# Fitting an antibody Fv to a phage regulatory protein

A charged surface poses a problem for any binder: groups that give up their water need new partners, and there is little nonpolar area to bury in compensation. The site considered here, on a phage regulatory protein from *Methylovorus glucosotrophus*, was largely helical, mixing lysine, arginine and glutamate with neutral side chains. All structures and binding outcomes were computed, and none was measured.

Target sequence: MFRMDKHQKNVVDQVISLIEGGRPALAAALDISEQAIHKWVKSGRIPTERVRDVEELINFQITRYEMRPDIYGTQPENKAA

Starting Fv: VH: QVQLVQSGAEVKKPGASVKVSCKASGYTFTDYQMQWVRQAPGQGLEWMGEIYLDDGRTEYTENFKDRVTMTRDTSTSTVYMELSSLRSEDTAVYYCARDLLNYDGKDDDQVWGQGTLVTVSS VL: DIQMTQSPSSLSASVGDRVTITCGASENIISELNWYQQKPGKAPKLLIYGASNLADGVPSRFSGSGSGTDFTLTISSLQPEDFATYYCQNEYSLVYTFGQGTKVEIK

Predicted structure:
């Protein structure tokens, strides 16, 4: 299981660190402004409607349950386990 | 529809407090911050502060930090701004406004409440 | 807090004129600047975000430019509905300060 070794500022910073090309690349992939990404970093929140797209962009390295536990709750038990 | 509906006009005496409400609907309340902006008659816009709606963190300008308190109730999707030790120069229209997170032309309409007139007079 | 200084405070112009309003920031705000239009008795309306991006539904005669500390709002050909007060706003810092406003009046 991949985990960041340090306490990152927030989950948005962690997502950006997984994107080749950083904030500009993330903004382009979602067809939004870099100002929107800046506000996400500042708030520590990915808007509900963007969570699934971001999850896919980073190949599920950070899940919807980690990005927005306030919306999705705790990750369900792994069926394969 | 995204909507912010504020409480009605208030008349207060100097030294009193006022608490203005801003009820949000039509979006996921905790995705955003809520800002408060006031405008005295004939004057410009003055940003007062914001509240993060997920955990209640606040940021206030230096001018207001000792007199303003912003709170929220996530169960009713409502934000409150309370300004204490009112003076005549606090007479203004007070606006709540949702912070815009998606600048993409589809979901990027910034939303403002209708404004609440607070009049401070003896 | 970052100070935002608009120039001019007011201007008089005719329909069809090119209008330019400037906004200076006391610190580098990169491109985290918005422009708003406000008509009397109404809430402000977002025109430009991120210094140069046109908000949805805003006519293309409005444009924004600049980065760092110096920003400009331009109306390429002023229309009757453009007579209003315009504000810049910093959104880089934790505190989102407004400029003092620029009133655009009919000549």
């Amino acid at each position: 299981m991949f985990r960041m070794d340090k306490h990152q500022k927030n989950v948005v910073d962690q997502v950006i660190s997984l994107i080749e090309g950083g904030r500009p690349a993330l903004a382009a992939a979602l067809d939004i402004s870099e100002q929107a990404i800046h506000k996400w970093v500042k708030s520590g929140r990915i808007p509900t409607e963007r969570v699934r797209d971001v999850e896919e962009l980073i190949n599920f390295q950070i899940t919807r349950y980690e990005m927005r536990p306030d919306i999705y709750g705790t990750q369900p038990e792994n069926k394969a386990a | 529809q995204v909507q912010l509906v504020q409480s009605g006009a208030e008349v207060k005496k100097p030294g009193a407090s006022v608490k203005v409400s801003c009820k949000a609907s039509g979006y996921t309340f905790t995705d955003y911050q809520m800002q408060w902006v006031r405008q005295a008659p004939g004057q410009g816009l003055e940003w007062m502060g914001e509240i993060y709606l997920d955990d209640g963190r606040t940021e206030y300008t230096e001018n207001f930090k000792d007199r303003v308190t912003m709170t929220r109730d996530t169960s009713t999707s409502t934000v409150y701004m309370e300004l204490s030790s009112l003076r005549s120069e606090d007479t203004a229209v007070y606006y709540c406004a949702r912070d815009l997170l998606n600048y993409d032309g589809k979901d990027d309409d910034q939303v403002w409440g209708q404004g609440t007139l607070v009049t401070v007079s003896s | 807090d970052i100070q935002m200084t608009q120039s001019p405070s007011s201007l008089s112009a005719s329909v069809g004129d090119r209008v330019t309003i400037t906004c200076g920031a006391s610190e580098n705000i990169i491109s985290e600047l918005n422009w708003y239009q406000q008509k009397p008795g109404k809430a402000p309306k977002l025109l430009i975000y991120g210094a140069s991006n046109l908000a949805d539904g805003v006519p293309s005669r409005f444009s924004g430019s600049g980065s760092g500390t110096d920003f400009t709002l331009t109306i390429s050909s002023l229309q009757p509905e453009d007579f209003a007060t315009y504000y810049c706003q910093n959104e880089y810092s934790l505190v989102y300060t407004f400029g003092q406003g620029t009133k655009v009046e009919i000549k």

Numbering is sequential along each chain. H: and L: mark the antibody's heavy and light chains, and unprefixed residues belong to the target. Each variant was compared with the parent sequence, the best design up to that point. Because replacements came in threes, explanations for individual residues are inferences.

## Variant 1

With lysine in place of H:Tyr103, alanine in place of L:Gly50 and aspartate in place of L:Glu91, the variant ranked far worse. In the parent sequence, the tyrosine covered Ser33, Gln35, Ala36 and Lys39, the glycine backbone hydrogen-bonded to Gln35, and the glutamate reached Gln35 and Lys39. No reliable pose emerged, but exchanging a ring for a positive charge beside Lys39 was plausibly costly.

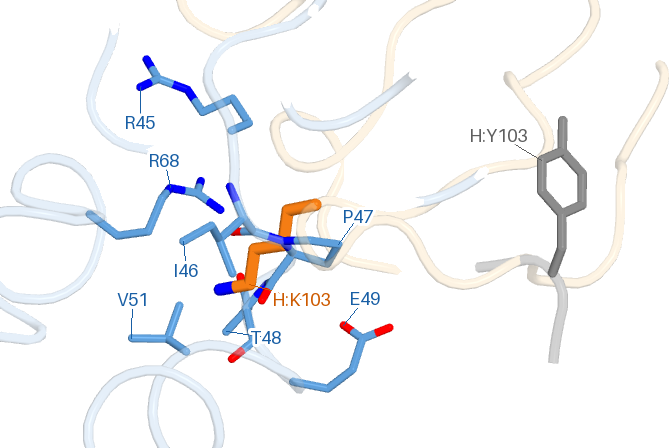
Lysine in place of H:Tyr103, overlaid on the parent pose with Arg45, Pro47 and Glu49; old side chains are gray, new ones orange and target residues blue. Here and below, any dashes link polar atoms that lie close in one sampled model; the text follows the consensus of the predictions, so the two can differ.

## Variant 2

Arginine in place of both H:Glu50 and H:Tyr103, with tyrosine in place of H:Asp107, gave a far poorer predicted binder. H:Glu50 had formed a salt bridge with Lys42, whereas H:Asp107 had sat near the like-charged Glu49. The new pose was uncertain, but arginines facing the target's lysines may have outweighed any relief from that repulsion.

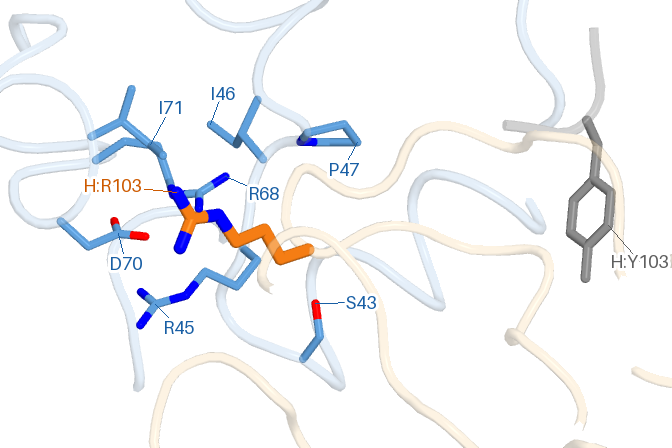
Arginine in place of H:Tyr103, overlaid on the parent pose with Ser43, Arg45 and Asp70.

## Variant 3

This variant carried arginine in place of H:Tyr32, tyrosine in place of H:Leu100 and glutamine in place of L:Glu91. It ranked about level and was not retained. The arginine gained a salt bridge to Glu49, while the tyrosine, like the leucine, only grazed Lys39. The glutamine reduced the Lys39 salt bridge to a hydrogen bond and lost Gln35. Gains and losses perhaps cancelled.

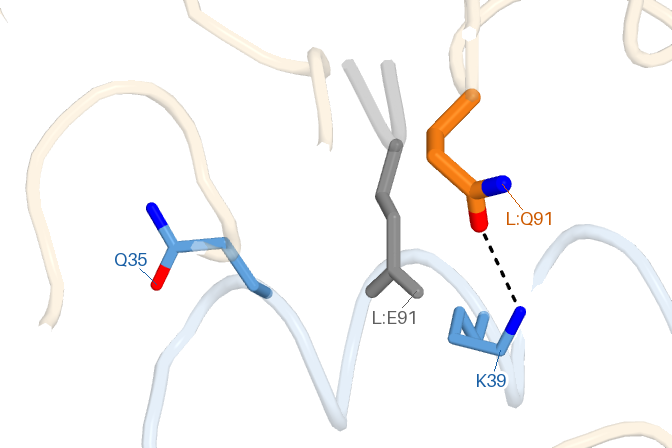
Glutamine in place of L:Glu91, with Gln35 and Lys39.

## Variant 4

Glutamate in place of H:Asp99, serine in place of L:Gly50 and tyrosine in place of L:Leu94 ranked worse. The aspartate had lain against Lys39 in a salt bridge, the glycine had bonded to Gln35, and the leucine had brushed Lys42. Each replacement was larger, so crowding was possible, but no dependable pose was available to show it.

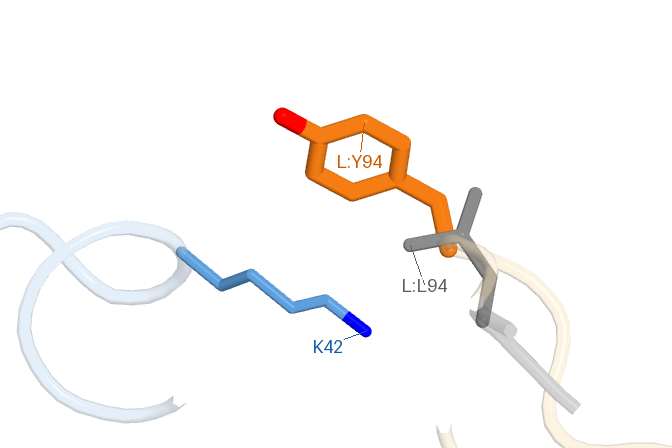
Tyrosine in place of L:Leu94, with Lys42.

## Variant 5

Introducing arginine in place of H:Tyr52 and L:Asn34, and phenylalanine in place of L:Tyr49, produced a much poorer predicted binder. H:Tyr52 had rested on Ser43, L:Asn34 had hydrogen-bonded to Gln35, and L:Tyr49 had been peripheral. The variant could not be placed confidently, though long cations seemed poor substitutes on this basic surface.

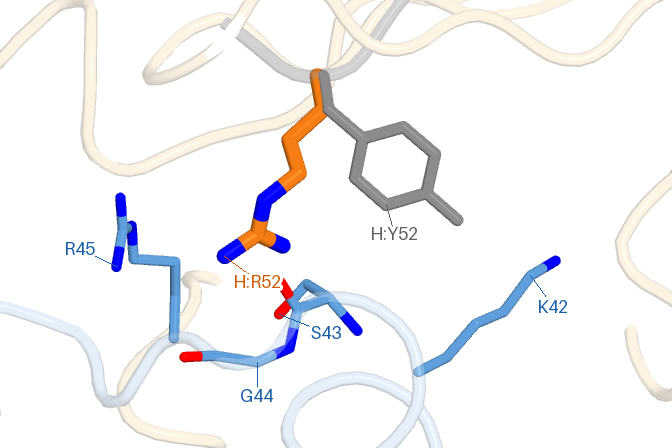
Arginine in place of H:Tyr52, overlaid on the parent pose with Lys42, Ser43 and Arg45.

## Variant 6

With isoleucine in place of H:Gln33, glutamine in place of H:Tyr52 and threonine in place of H:Tyr103, the design ranked far worse. H:Gln33 had only skimmed Ser43, but both tyrosines had packed against the target. The pose was unresolved; removing both rings without supplying another was a likely cause.

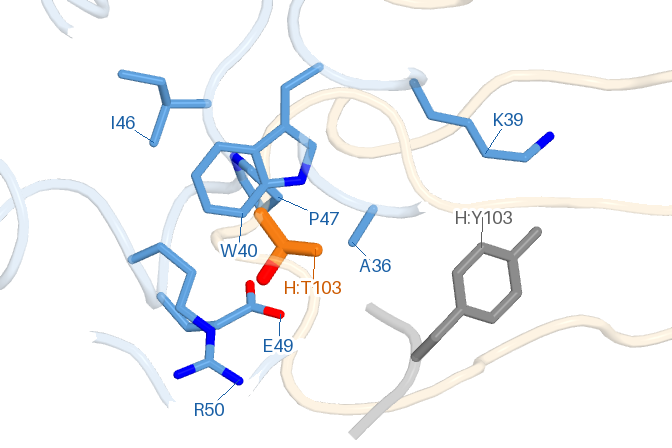
Threonine in place of H:Tyr103, overlaid on the parent pose with Ala36, Lys39 and Trp40.

## Variant 7

Phenylalanine in place of L:Glu32, tryptophan in place of L:Tyr49 and asparagine in place of L:Tyr96 gave a better predicted binder, which became the parent sequence.

The glutamate had lain on Gln35 and His38 without a salt bridge. Phenylalanine kept those contacts and extended to Glu34, where a neutral ring presumably fitted more comfortably than another acid. Tryptophan settled on Ser33, which tyrosine had only grazed. Asparagine gave up the hydrogen bond to Lys42, but the L:Glu91 backbone gained one, and L:Tyr92 engaged His38.

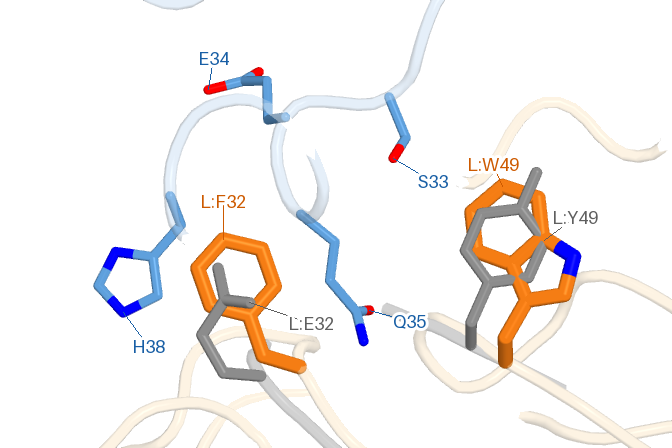
Phenylalanine in place of L:Glu32 and tryptophan in place of L:Tyr49, with Ser33, Glu34, Gln35 and His38.

## Variant 8

With phenylalanine in place of H:Leu101 and serine in place of both H:Asn102 and H:Tyr103, the variant ranked better, and all three replacements were carried forward.

The pose shifted. Leucine had contacted Trp40 and Pro47, whereas phenylalanine took over the Gln35, Ala36 and Lys39 patch from H:Tyr103. H:Ser103 hydrogen-bonded to Glu49, formerly a partner of H:Asn102, and H:Ser102 made no lasting contact. L:Phe32 also reached Arg23, although H:Asp104 exchanged its Arg50 salt bridge for a backbone hydrogen bond. The patch apparently favored an aromatic cover, which could come from either loop position.

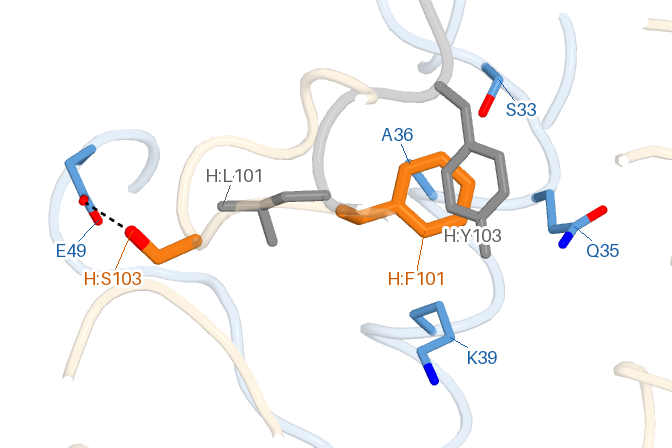
Serine in place of H:Tyr103 and phenylalanine in place of H:Leu101, with Gln35, Ala36, Lys39 and Glu49, the old binder overlaid on the new pose.

## Variant 9

Isoleucine in place of H:Tyr52, phenylalanine in place of H:Asp54 and aspartate in place of L:Ser93 ranked far worse. In a shifted pose, isoleucine still met Ser43 and L:Asp93 kept the backbone bond to Lys42. Phenylalanine lay on Arg45 and Asp70, but the Arg45 salt bridges from H:Asp54 and H:Asp55 vanished. Packing seemingly could not replace charge pairing there.

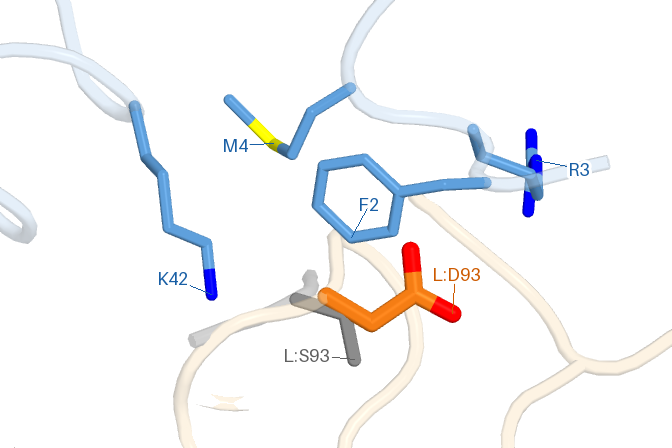
Aspartate in place of L:Ser93, with Phe2, Arg3, Met4 and Lys42.

## Variant 10

A far poorer predicted binder resulted from threonine in place of H:Tyr52, isoleucine in place of H:Gly105 and glutamate in place of H:Lys106. The binder moved, and the short threonine scarcely reached Ser43. The glycine's light contacts and the lysine's packing on Ile32 disappeared. Branched isoleucine may also have disfavored a loop conformation open to glycine.

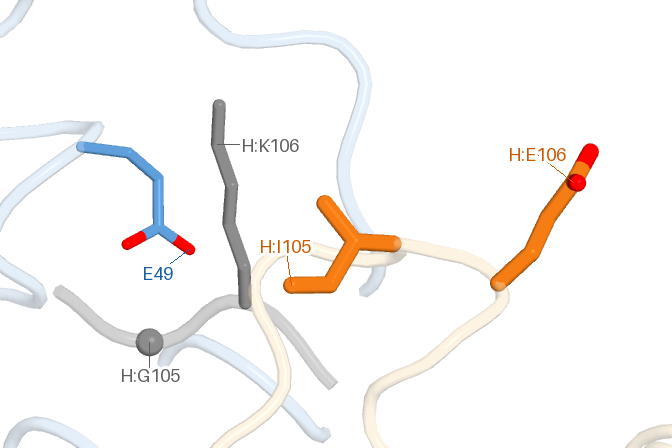
Glutamate in place of H:Lys106 and isoleucine in place of H:Gly105, with Glu49, the old binder overlaid on the new pose.

## Variant 11

Tyrosine in place of H:Gln33, asparagine in place of H:Arg57 and methionine in place of H:Lys106 ranked much worse. Tyrosine added packing on Lys39, but asparagine lost the arginine's bond to the Ser43 backbone, and methionine did not hold Ile32. The bridge from H:Asp54 to Arg45 also broke. These losses probably outweighed removing a positive charge near Arg45.

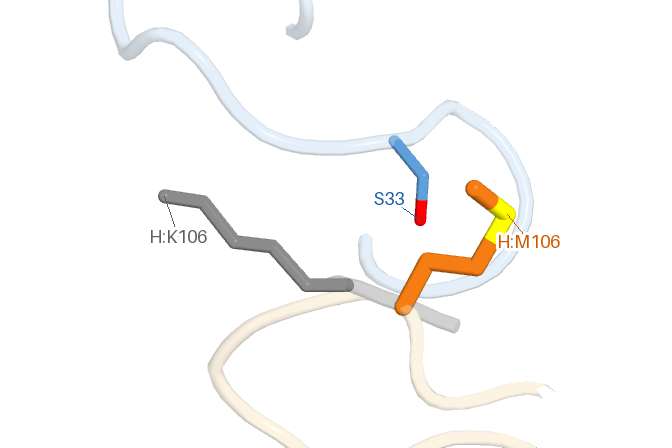
Methionine in place of H:Lys106, with Ser33, the old binder overlaid on the new pose.

## Variant 12

With valine in place of H:Asp54, leucine in place of H:Asp99 and serine in place of L:Asn96, the design was a far poorer predicted binder. Salt bridges to Arg45 and Lys39 were lost, as was a hydrogen bond to Lys42 that L:Asn96 made in the parent sequence. Only valine still packed on its partner. The shifted pose let H:Asp31 reach Thr48 and Arg68, apparently too little compensation.

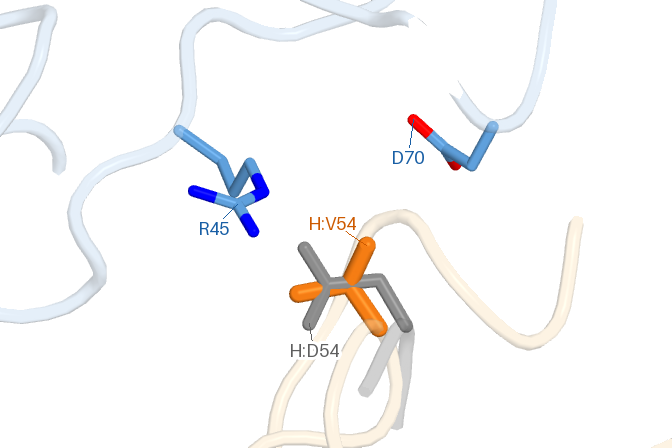
Valine in place of H:Asp54, with Arg45 and Asp70, the old binder overlaid on the new pose.

## Variant 13

The combination of glutamine in place of H:Asp54, serine in place of H:Gly105 and asparagine in place of L:Ser31 ranked worse. Asparagine gained a hydrogen bond to Gln35, but glutamine only packed on Arg45 and Asp70, and serine lost the glycine's slight contacts. As the pose shifted, H:Phe101 left Lys39. A neutral amide seemed an inadequate substitute for the acid.

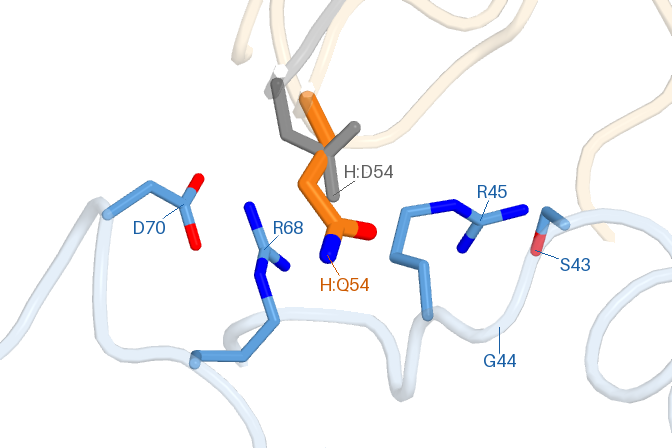
Glutamine in place of H:Asp54, with Arg45 and Asp70, the old binder overlaid on the new pose.

## Variant 14

Aspartate in place of both H:Phe101 and H:Ser103, with glutamate in place of L:Phe32, ranked far worse. The binder adopted a different pose, with both aromatic contact patches lost. H:Asp103 paired with Arg50, but both new aspartates lay near Glu49. Despite the site's many basic residues, extra acids apparently could not substitute for the rings.

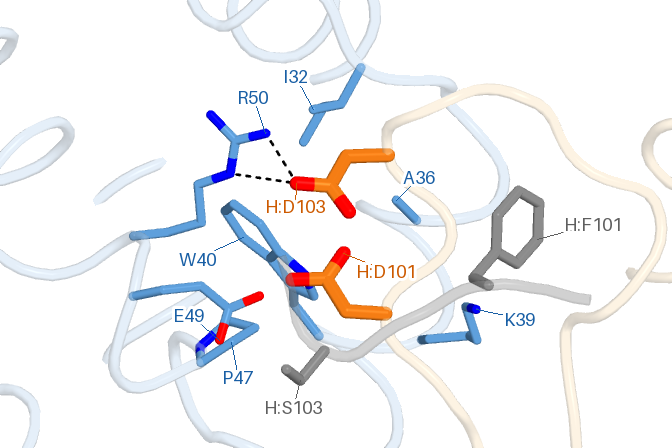
Aspartate in place of H:Phe101 and H:Ser103, with Lys39, Glu49 and Arg50.

## Variant 15

Glycine in place of H:Asp54, tyrosine in place of H:Ser103 and aspartate in place of L:Ser93 made a much poorer predicted binder. Glycine forfeited the Arg45 salt bridge, while L:Asp93 preserved the backbone bond to Lys42. Tyrosine abandoned Glu49 for Trp40, Ser43, Arg45 and Pro47, and the shift drew L:Phe32 off Arg23 and Glu34. The new packing seemingly came at the expense of more useful contacts.

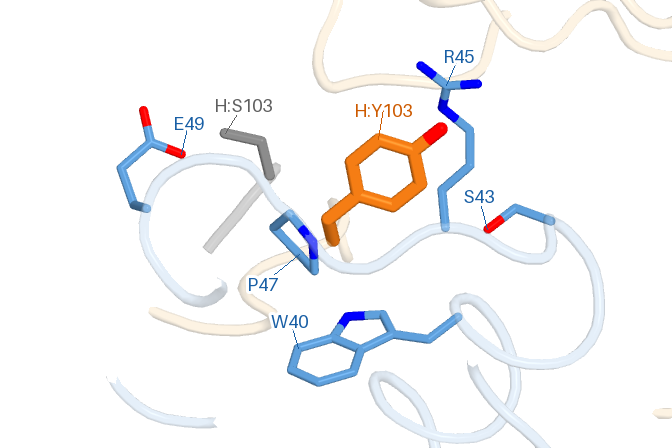
Tyrosine in place of H:Ser103, with Trp40, Arg45, Pro47 and Glu49.

## Variant 16

With methionine in place of H:Tyr52, tyrosine in place of H:Asp54 and valine in place of H:Phe101, the variant ranked far worse. The pose moved, methionine only brushed Lys42 and Ser43, and tyrosine lay on Arg45, which lost its aspartate partners. Valine, probably too small for the phenylalanine's patch, merely grazed Trp40.

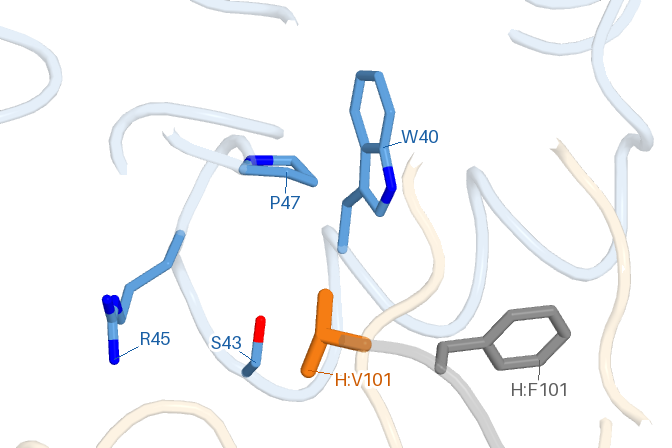
Valine in place of H:Phe101, with Trp40 and Pro47, the old binder overlaid on the new pose.

## Variant 17

Threonine in place of H:Phe101, lysine in place of L:Ile30 and leucine in place of L:Gly50 yielded a poorer predicted binder. Threonine retained Ala36 and Lys39 but not Gln35, and leucine lost the backbone bond to Gln35. Lysine put a like charge by Arg23, which isoleucine had lightly touched. Both the weaker hold on Gln35 and the repulsion may have contributed.

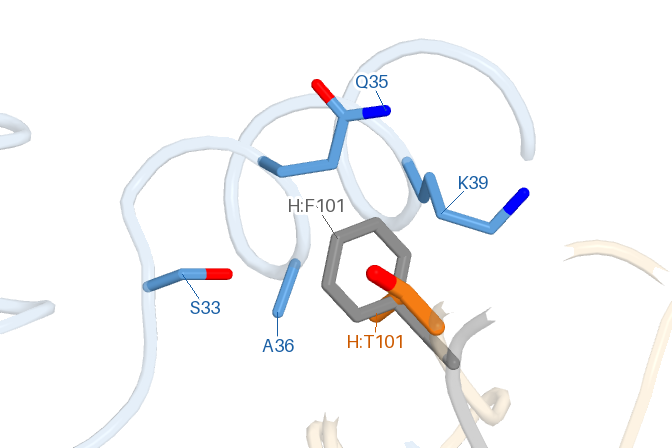
Threonine in place of H:Phe101, with Gln35, Ala36 and Lys39.

## Variant 18

This variant had serine in place of H:Phe101, tyrosine in place of H:Ser103 and isoleucine in place of L:Phe32, and it ranked far worse. Serine offered only a backbone bond to Lys39, and isoleucine kept only His38. Tyrosine left Glu49 for Trp40, Ser43, Arg45 and Pro47. A ring there apparently did not make up for uncovering the surface around Gln35.

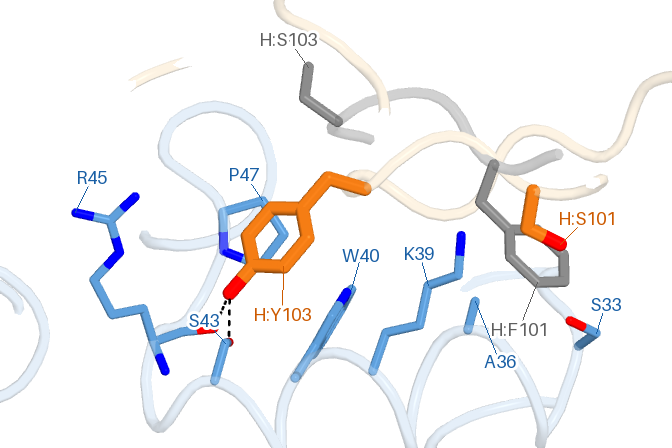
Tyrosine in place of H:Ser103 and serine in place of H:Phe101, with Lys39, Trp40, Ser43 and Pro47.

## What the target favored

Variant 8, which included the replacements of variant 7, was the best design. It ranked far better than the starting Fv, with moderate confidence in its predicted interface.

Final Fv: VH: QVQLVQSGAEVKKPGASVKVSCKASGYTFTDYQMQWVRQAPGQGLEWMGEIYLDDGRTEYTENFKDRVTMTRDTSTSTVYMELSSLRSEDTAVYYCARDLFSSDGKDDDQVWGQGTLVTVSS VL: DIQMTQSPSSLSASVGDRVTITCGASENIISFLNWYQQKPGKAPKLLIWGASNLADGVPSRFSGSGSGTDFTLTISSLQPEDFATYYCQNEYSLVNTFGQGTKVEIK

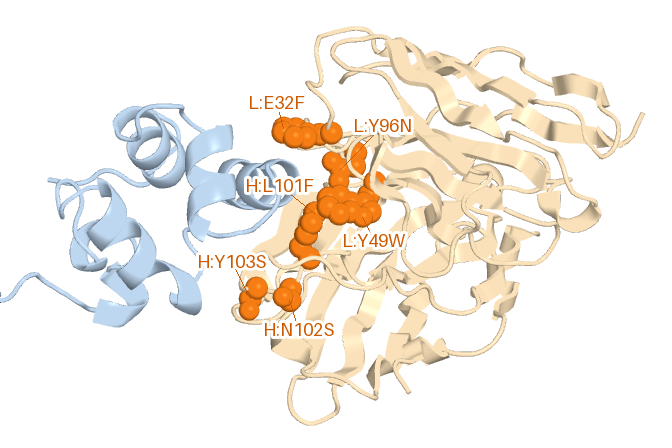
The final complex, with the target pale blue, the binder pale orange and side chains differing from the start shown as orange spheres.

The predictions favored aromatic cover around Gln35: H:Phe101 over Gln35, Ala36 and Lys39, and L:Phe32 over Arg23, Glu34, Gln35 and His38. L:Trp49 on Ser33, L:Tyr92 on His38 and H:Tyr52 on Ser43 extended this packing.

They also favored acids placed directly against basic residues, with H:Asp54 and H:Asp55 at Arg45, and H:Glu50, H:Asp99 and L:Glu91 at Lys39, although one level variant did without the last. Small or polar residues completed the fit: L:Asn34 and L:Gly50 at Gln35, L:Asn96 at Lys42, and H:Ser103 at Glu49. The long side chains of H:Arg57 and H:Lys106 reached Ser43 and Ile32.

The predictions disfavored variants that removed either phenylalanine, neutralized H:Asp54, replaced H:Tyr52, enlarged L:Gly50 or H:Gly105, crowded acids near Glu49, or added cations facing the basic residues. No replacement was tested alone, so these preferences rested on combinations.